# An antibody Fv against a PhnB-like domain

The target is a PhnB-like domain-containing protein, of which the sequence shown may be a single domain. The site runs from a helix through a glycine-rich loop into a strand, and includes a neighbouring strand and turn. The binder is an antibody Fv. All structures here are computer models, and every effect on binding is predicted from them rather than measured.

Target sequence: MVMLTPYLIFNGTCEKAFNFYAEAFGGGKTIFARLDSNPNNPVMHASVTFTKYEGCIMGADTDKPVVISGMAICVVLPSREAIEEISVKLAEGGTLVQEFLPHPPPHQNDGAAEVLDRYGYTWYLST

Starting design: VH: QVQLVQSGAEVKKPGSSVKVSCKASGGSDDLGNISWVRQAPGQGLEWMGWILSGVGKTNYAQKFQGRVIITADESSNTAYMELNSLKSEDTAVYYCAKRGTIVKKSSKLDYTSALAIWGQGTMVTVSS VL: DIVLTQTPLSLPVSLGDQASISCRSSQSLLYSSGNSYLHWYLQKPGQSPKLLIYKVSNRFSGVPDRFSGSGSGTDFTLKISRVEAEDLGVYFCSQGYAFYPFTFGAGTKLELK

Modelled complex:
């Protein structure tokens, strides 16, 4: 089976970022691979598998400048309440670009929010 | 618990530049979103720009576009504001302030877009 | 560019008085969520500003409950139910949403008669 997973790049903050994402999504199992297992080395590969919601993201550190443009990570969530909770947490140190915006009636239980997080990644959280 | 500690006062000549530092300490958090705000003597507050320190993305107030450079160093948890081509009108106290603070509200968390944590300020005097 | 107009610019009081400070925005600050990102700061002499109220009516951590905020759309009010000596200083309203620029009111100086 082919599976597509977001792969996020950082300038030495990958471990901090993935621990932050694990907390924001209500829990996750993180894995970090480093040269010689030395915590001072950059993260060569990371993953977090979320425990409260289905999903996984991967990432690594780079020594090059990170430029993020023209993309967002879309996350489908079961309710407005879940979106509101997660968007607030993801917005810490970043920017809540758009609070949950309901669709017009009769579909007002559906909608989306948008967050620019502290690491420069944009999240689009929808029902 | 998180504190922003700024570099000391500076006296500058017109036409020169100044670079003010702002170090986050007393916690484990990254810098996050740092704004710079200035206040001329006896005047109100003037927003200069912000940086999203994790990626170095900046946004400057139009008044300062082309003269201000905001940067960050993640390894030292320090943000910098450089203002070039100084004039006497740039005499002010310069503040850094942290945005995007999460507060506890009853059983829920709430996001504030306000400038919740401020540095102590750095006086910059421009005189001939 | 959102302009915030504060009134009055100077508010002489006696200790124990109720005080009320107005902030008017040049355009509505009511966003799709129903929130308005209108904030209040106090700057005491020789100090940096301190956040009092965020999003119209929410007291920041450690702010006494004699401070309250209200309003909607374009008109906002900060009230102090019983002014104490530590409340003296300059009050600023401010707006800031997402990654857009902050703007500030000109300030209201709360001072003794």
């Amino acid at each position: 089976m082919v599976m597509l997973t977001p792969y996020l790049i950082f300038n030495g903050t990958c471990e901090k970022a993935f621990n932050f994402y694990a907390e924001a999504f209500g829990g996750g199992k993180t894995i970090f691979a480093r040269l010689d297992s030395n915590p001072n080395n950059p993260v060569m590969h990371a993953s977090v598998t979320f425990t409260k919601y289905e999903g996984c993201i991967m990432g690594a550190d780079t020594d090059k400048p990170v430029v993020i443009s023209g993309m967002a990570i879309c996350v489908v969530l079961p309710s407005r309440e879940a979106i509101e909770e997660i968007s607030v947490k993801l917005a810490e140190g970043g920017t809540l670009v758009q609070e949950f915006l309901p669709h017009p009636p009769p579909h007002q239980n559906d909608g989306a929010a948008e967050v620019l997080d502290r690491y420069g990644y944009t999240w689009y959280l929808s029902t | 618990q998180v504190q922003l500690v700024q570099s000391g006062a500076e006296v500058k000549k017109p036409g020169s530049s100044v670079k003010v530092s702002c170090k986050a300490s007393g916690g484990s958090d990254d810098l996050g979103n740092i704004s710079w705000v200035r206040q001329a003597p006896g005047q109100g507050l003037e927003w200069m720009g912000w940086i999203l320190s994790g990626v170095g993305k900046t946004n400057y107030a139009q008044k300062f576009q082309g003269r201000v450079i905001i940067t960050a160093d993640e390894s030292s948890n320090t943000a910098y504001m450089e203002l070039n081509s100084l004039k006497s009108e740039d005499t002010a106290v310069y503040y850094c302030a942290k945005r995007g603070t999460i507060v506890k509200k009853s059983s829920k968390l709430d996001y504030t877009s306000a400038l919740a944590i401020w540095g102590q300020g750095t006086m910059v005097t421009v005189s001939s | 560019d959102i302009v915030l107009t504060q009134t009055p610019l100077s508010l002489p009081v006696s200790l124990g008085d109720q005080a009320s400070i107005s902030c008017r925005s040049s355009q509505s600050l009511l966003y799709s969520s129903g929130n308005s990102y209108l904030h209040w700061y106090l700057q005491k002499p020789g100090q940096s500003p301190k956040l009092l109220i965020y999003k119209v009516s929410n007291r920041f951590s450690g702010v006494p409950d004699r401070f309250s905020g209200s309003g909607s759309g374009t008109d906002f009010t900060l009230k102090i139910s019983r002014v104490e000596a530590e409340d003296l200083g300059v009050y600023f309203c401010s707006q800031g949403y997402a990654f857009y620029p902050f703007t500030f009111g000109a300030g209201t100086k709360l001072e003794l008669k």

Numbering is sequential along each chain and follows no antibody scheme. Binder residues are marked VH or VL, and unmarked residues belong to the target.

In the starting model, CDR-H3 lies against Val88 to Leu96, while CDR-H1 and CDR-H2 reach Lys16, Gly93 and the stretch from Leu116 to Gly120. The light chain meets Val97 and Glu99. Each variant is made from the best design so far, called the current lead, and compared with it.

## Contacts around Leu116, Lys16 and Glu99

For VH Leu52 to Ile with VL Ser33 to Glu, the prediction is weakened binding relative to the starting design. VH Leu52 packs against Leu116 and Arg118, and VL Ser33 hydrogen bonds to Glu99. The variant cannot be placed reliably on the target, so its contacts are unknown. A carboxylate beside Glu99 could be repelled, and isoleucine, which branches nearer the backbone, may fit differently. Neither mutation is kept.

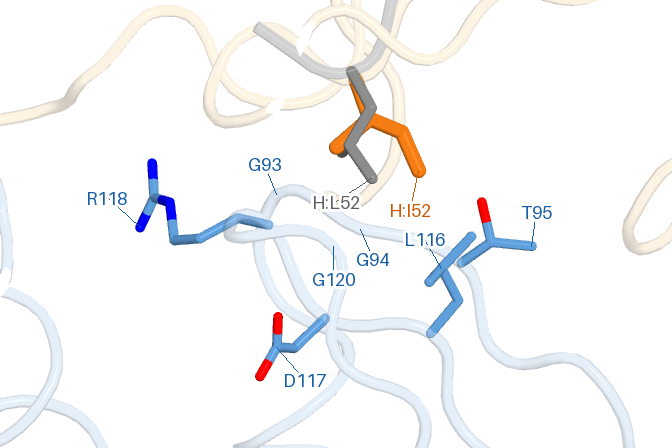
VH Leu52 to Ile near Leu116 and Arg118, with the old side chain in gray, the new one in orange and target residues in blue. Dashes in these pictures mark polar contacts in a single prediction; only those that persist from model to model count as bonds in the text.

Consider VH Asp30 to Tyr with VL Asn35 to Asp, a pair predicted to worsen binding. In the lead, VH Asp30 forms a salt bridge with Lys16 and a hydrogen bond with Tyr119, while VL Asn35 hydrogen bonds to Glu99. No dependable model of the complex emerges. Plausibly, the variant suffers from losing a favourable charge pair, from placing an acid beside Glu99, or from both.

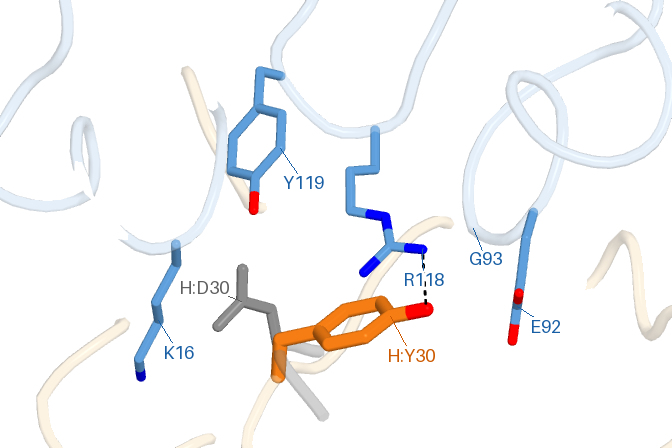
VH Asp30 to Tyr, shown with Lys16, Arg118 and Tyr119.

Here VH Asp30 to Gly with VL Phe99 to Tyr lowers predicted binding, and the binding geometry is again uncertain. Glycine cannot form the salt bridge to Lys16, and tyrosine adds a polar hydroxyl to a ring that rests on the nonpolar Val97. Both replacements of VH Asp30 fare poorly, which suggests that its charge is useful, although neither is tested alone.

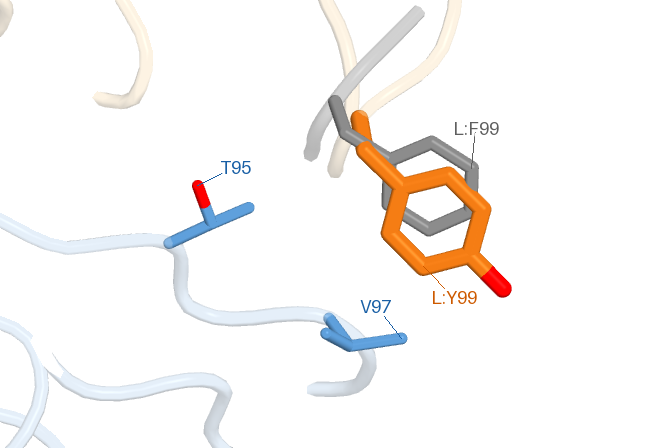
VL Phe99 to Tyr beside Thr95 and Val97.

## The helix and the Gly93 loop

Introduced into the current lead, VH Leu109 to Lys produces a predicted loss in binding. This CDR-H3 leucine lies against Lys89, whose side chain offers a hydrocarbon stem as well as a charged tip. The variant has no trustworthy placement, but a reasonable inference is that it trades nonpolar packing for repulsion between lysines.

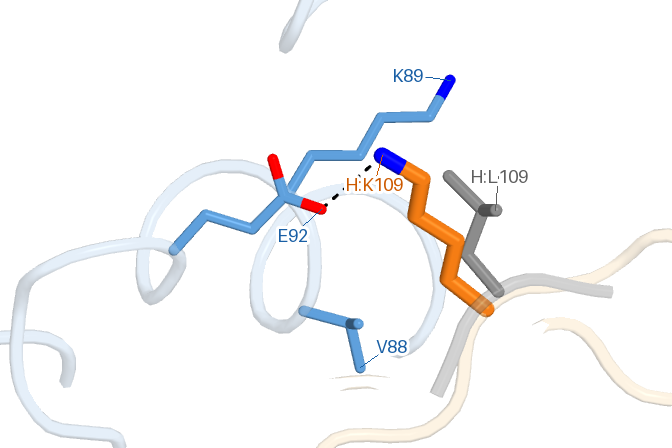
VH Leu109 to Lys near Val88, Lys89 and Glu92.

The likely effect of VH Leu52 to Phe with VH Gly100 to Arg is that binding gets weaker. The leucine sits on Leu116 and Arg118, and the glycine makes a backbone-to-backbone hydrogen bond with Gly93. Both replacements add bulk close to the target and may crowd it, though the modelled complex is too uncertain to show this.

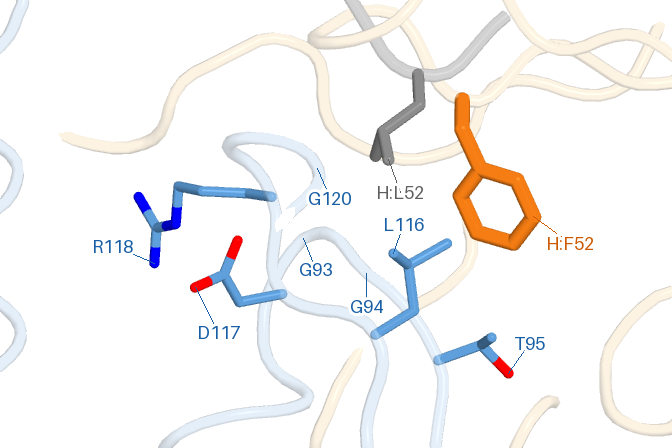
VH Leu52 to Phe, with Gly93 to Thr95 and Leu116 to Arg118.

The variant combining VH Asp29 to Glu with VH Gly100 to Asn is predicted to bind about as strongly as the current lead. VH Asp29 only grazes Arg118, whereas the glutamate comes near the like-charged Glu92. VH Asn100 has no lasting target contact, so the backbone bond to Gly93 goes, as do the bonds from VH Asn33 to Gly93 and from VH Tyr111 to Gly94. New contacts may compensate: VH Leu52 reaches Gly94, VL Ser32 bonds to the backbone of Phe100, and VL Phe99 packs on Thr95. Glycine at VH 100 thus appears replaceable in this setting, but the starting design remains the lead.

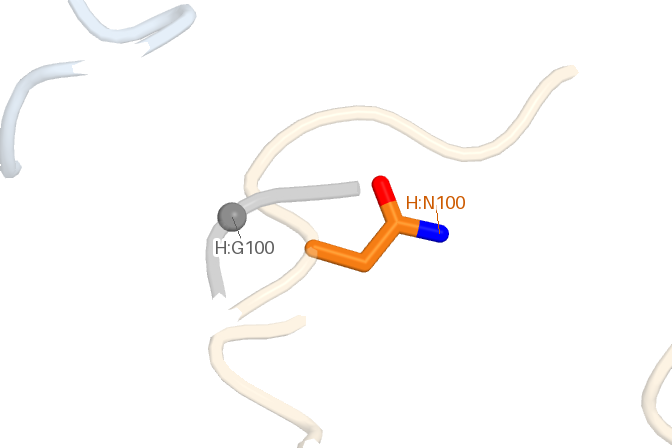
VH Gly100 to Asn, with the old binder laid onto the new pose and no target residue near enough to draw.

For VH Asn33 to Arg with VL Tyr37 to Glu, the computed call is weakened binding, and the complex is poorly defined. VH Asn33 bonds to Gly93 through its backbone, where a long arginine side chain may be hard to accommodate. VL Tyr37 packs against Glu99 and hydrogen bonds to it, so glutamate there would bring like charges together. Every variant that puts an acid in place of a Glu99 partner ranks lower, though each carries a second mutation.

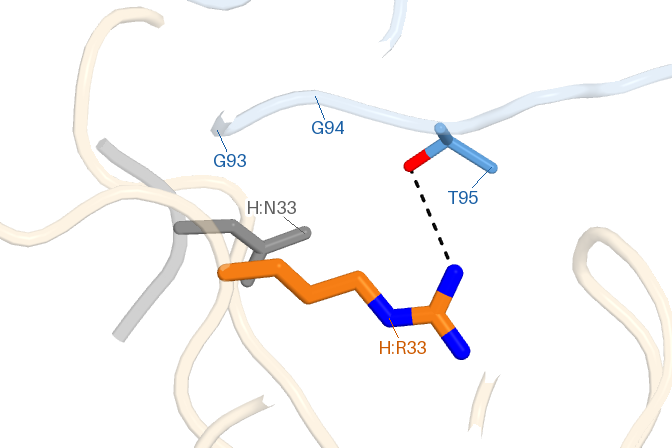
VH Asn33 to Arg beside Gly93, Gly94 and Thr95.

## CDR-L1, CDR-H1 and CDR-L3

Consider VL Tyr31 to His, which is predicted to improve binding. Neither residue holds a steady contact with the target. Nearby, VL Ser33 loses its hold on Glu99, and VL Tyr37 stops packing against it. These changes do not explain the gain, which may arise indirectly through the shape of CDR-L1. This variant becomes the current lead.

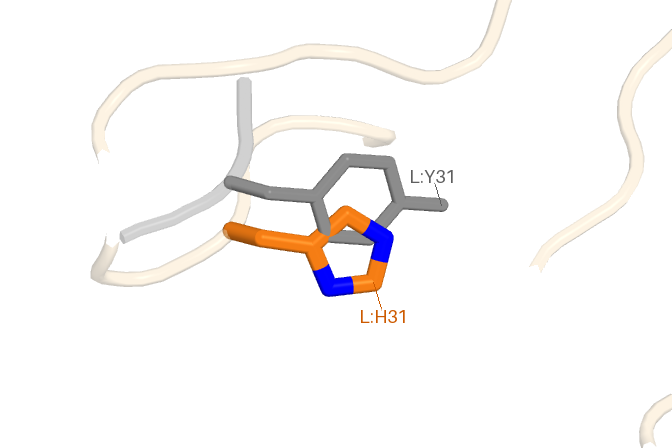
VL Tyr31 to His, with no target residue close enough to be drawn.

Here VH Gly32 to Tyr with VL Tyr100 to Lys raises predicted binding by a large margin. The glycine merely brushes Gly93 and Arg118, whereas the tyrosine packs against both and hydrogen bonds to Arg118. An aromatic ring suits such a spot, since it can lie against exposed backbone and along an arginine side chain. VH Asn33 shifts its hydrogen bond from Gly93 to the backbone of Gly94, and VL Ser33 regains its bond to Glu99. VL position 100 has no stable target contact before or after. The tyrosine offers the more visible explanation, but the pair is not separated, and both mutations are carried forward.

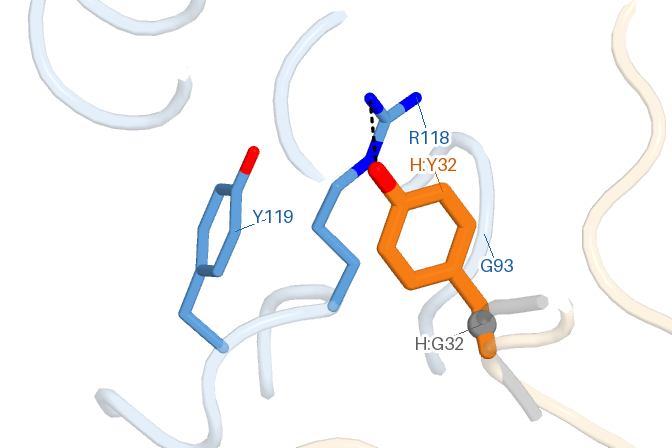
VH Gly32 to Tyr, shown with Gly93, Arg118 and Tyr119.

Introduced into the current lead, VH Thr101 to Ile with VL Phe99 to Leu produces a predicted gain in binding. VH position 101 makes no consistent contact with either side chain. VL Phe99 lies on Val97 and Leu116 in this lead, while the leucine lies on Thr95 and Val97. A smaller aliphatic group may settle more easily along this strand, although an indirect effect of the isoleucine on CDR-H3 is also possible. Both mutations join the lead.

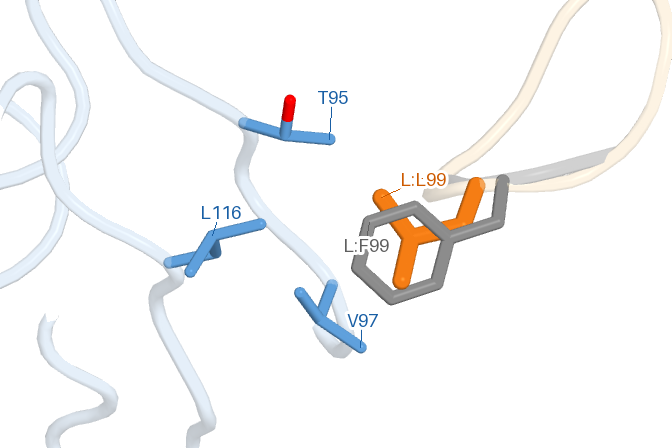
VL Phe99 to Leu among Thr95, Val97 and Leu116.

## The heavy chain between Gly93 and Arg118

The likely effect of VH Tyr32 to Val is that binding gets weaker. Valine still packs against Gly93 and Arg118, but the neighbouring VH Asn33 loses the hydrogen bond it makes to Thr95 in the lead. This single mutation shows that the model prefers tyrosine here, perhaps because the ring covers more surface and helps position its neighbour.

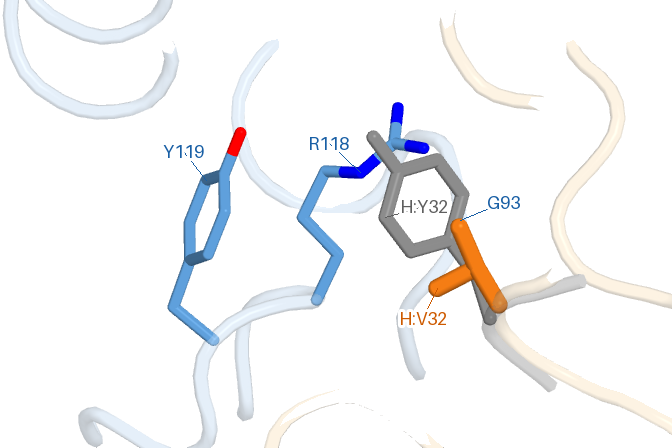
VH Tyr32 to Val near Gly93, Arg118 and Tyr119.

The variant carrying VH Leu52 to Trp is predicted to bind far more weakly than the current lead. Tryptophan keeps the leucine's contacts with Leu116 and Arg118, extends to Gly94 and Thr95, and hydrogen bonds to the backbone of Asp117. Elsewhere, VH Arg99 gains a bond to Thr95, and CDR-L1 adds packing on Glu99. However, VH Asn33 loses its bonds to Gly94 and Thr95, and VH Lys57 leaves Leu116. The bulky ring seems to win its contacts by displacing better ones, so a longer list of contacts need not mean a better fit.

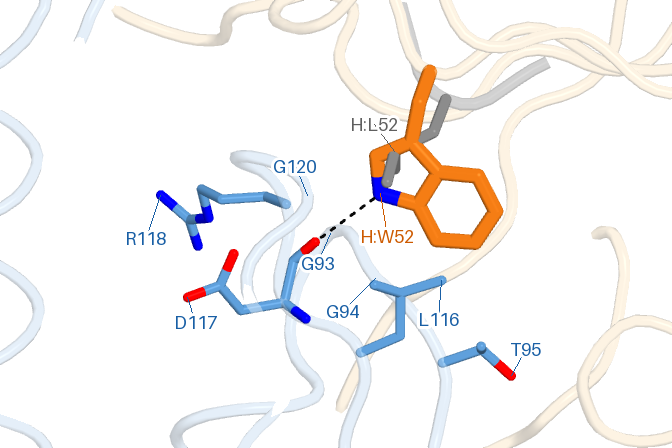
VH Leu52 to Trp, with Gly94, Thr95, Leu116, Asp117 and Arg118.

For VH Tyr32 to Phe with VH Tyr111 to Asp, the prediction is greatly weakened binding. VH Tyr111 spans Val88, Ala91, Thr95 and Leu96 and hydrogen bonds to the backbone of Gly94, whereas aspartate scarcely reaches Val88. A short, charged side chain is a poor match for this largely nonpolar patch. VH Phe32 retains only a glancing contact with Gly93. VH Asn33 also lets go of Thr95, VH Leu52 of Arg118 and VH Lys57 of Leu116, and new CDR-L1 contacts with Glu99 do not make up the difference. Losing VH Tyr111 is a plausible main cause, but the missing hydroxyl at VH 32 may contribute.

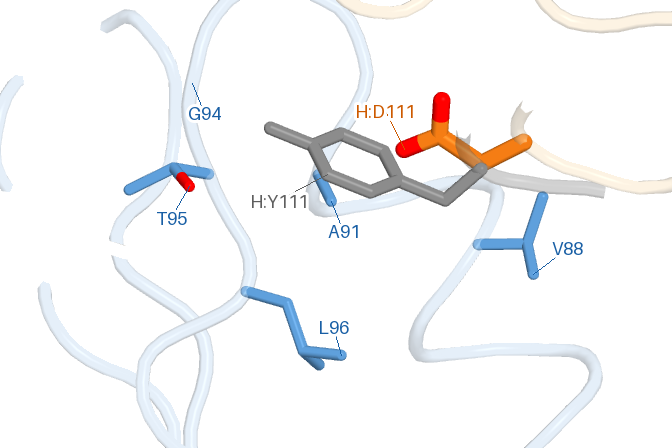
VH Tyr111 to Asp beside Val88, Ala91, Gly94, Thr95 and Leu96.

Consider VH Tyr32 to Gly with VH Arg99 to Gly, a pair predicted to worsen binding substantially. VH Gly32 only skims Gly93 and Arg118, and the faint contact of VH Arg99 with Thr95 disappears. VH Asn33 gives up Gly94 and Thr95 and returns to its backbone bond with Gly93. VL Tyr97 switches from Gln98 to the backbone of Val97, and VH Tyr111 gains a bond to the backbone of Leu96. The result is consistent with the ring at VH 32 supporting its neighbours, though a glycine at VH 99 could also loosen CDR-H3.

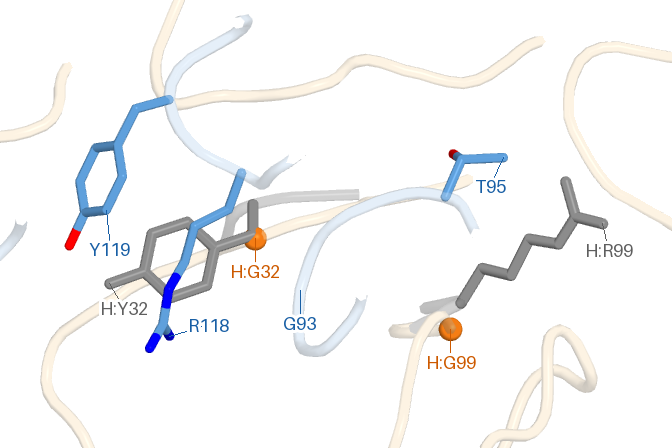
VH Tyr32 to Gly and VH Arg99 to Gly, shown with Gly93, Thr95, Arg118 and Tyr119.

## The interface as a whole

The best design carries VH Gly32 to Tyr, VH Thr101 to Ile, VL Tyr31 to His, VL Phe99 to Leu and VL Tyr100 to Lys. Its interface is modelled with confidence, and it is predicted to bind far better than the starting design.

Final design: VH: QVQLVQSGAEVKKPGSSVKVSCKASGGSDDLYNISWVRQAPGQGLEWMGWILSGVGKTNYAQKFQGRVIITADESSNTAYMELNSLKSEDTAVYYCAKRGIIVKKSSKLDYTSALAIWGQGTMVTVSS VL: DIVLTQTPLSLPVSLGDQASISCRSSQSLLHSSGNSYLHWYLQKPGQSPKLLIYKVSNRFSGVPDRFSGSGSGTDFTLKISRVEAEDLGVYFCSQGYALKPFTFGAGTKLELK

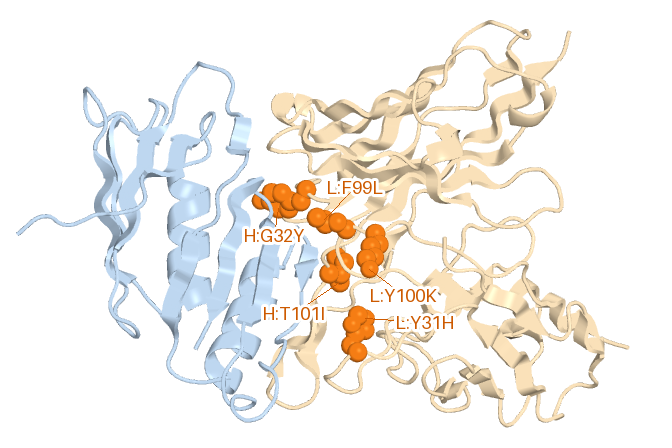
The whole final complex, with the target in pale blue, the binder in pale orange and side chains that differ from the start as orange spheres.

The predictions favour an interface built around the Gly93 loop, with tyrosine at VH 32 against Gly93 and Arg118, and asparagine at VH 33 bonding to Gly94 and Thr95. The ring's packing persists in the final model, while its hydrogen bond to Arg118 does not. Nonpolar surface is best met by medium-sized aliphatic residues: leucine at VH 52 on Leu116 and Arg118, at VH 109 on Lys89, and at VL 99 on Thr95 and Val97. With less direct support, the models favour a large aromatic at VH 111 over Val88, Ala91 and Leu96, an acid at VH 30 facing Lys16, and neutral hydrogen-bond donors at VL 33, 35 and 37 around Glu99.

The changes they disfavour most clearly are valine in place of the ring at VH 32, tryptophan at VH 52 and lysine opposite Lys89. Paired mutations also caution against acids beside Glu99 or at VH 111. Positions without steady target contact, such as VL 31, can still alter predicted binding.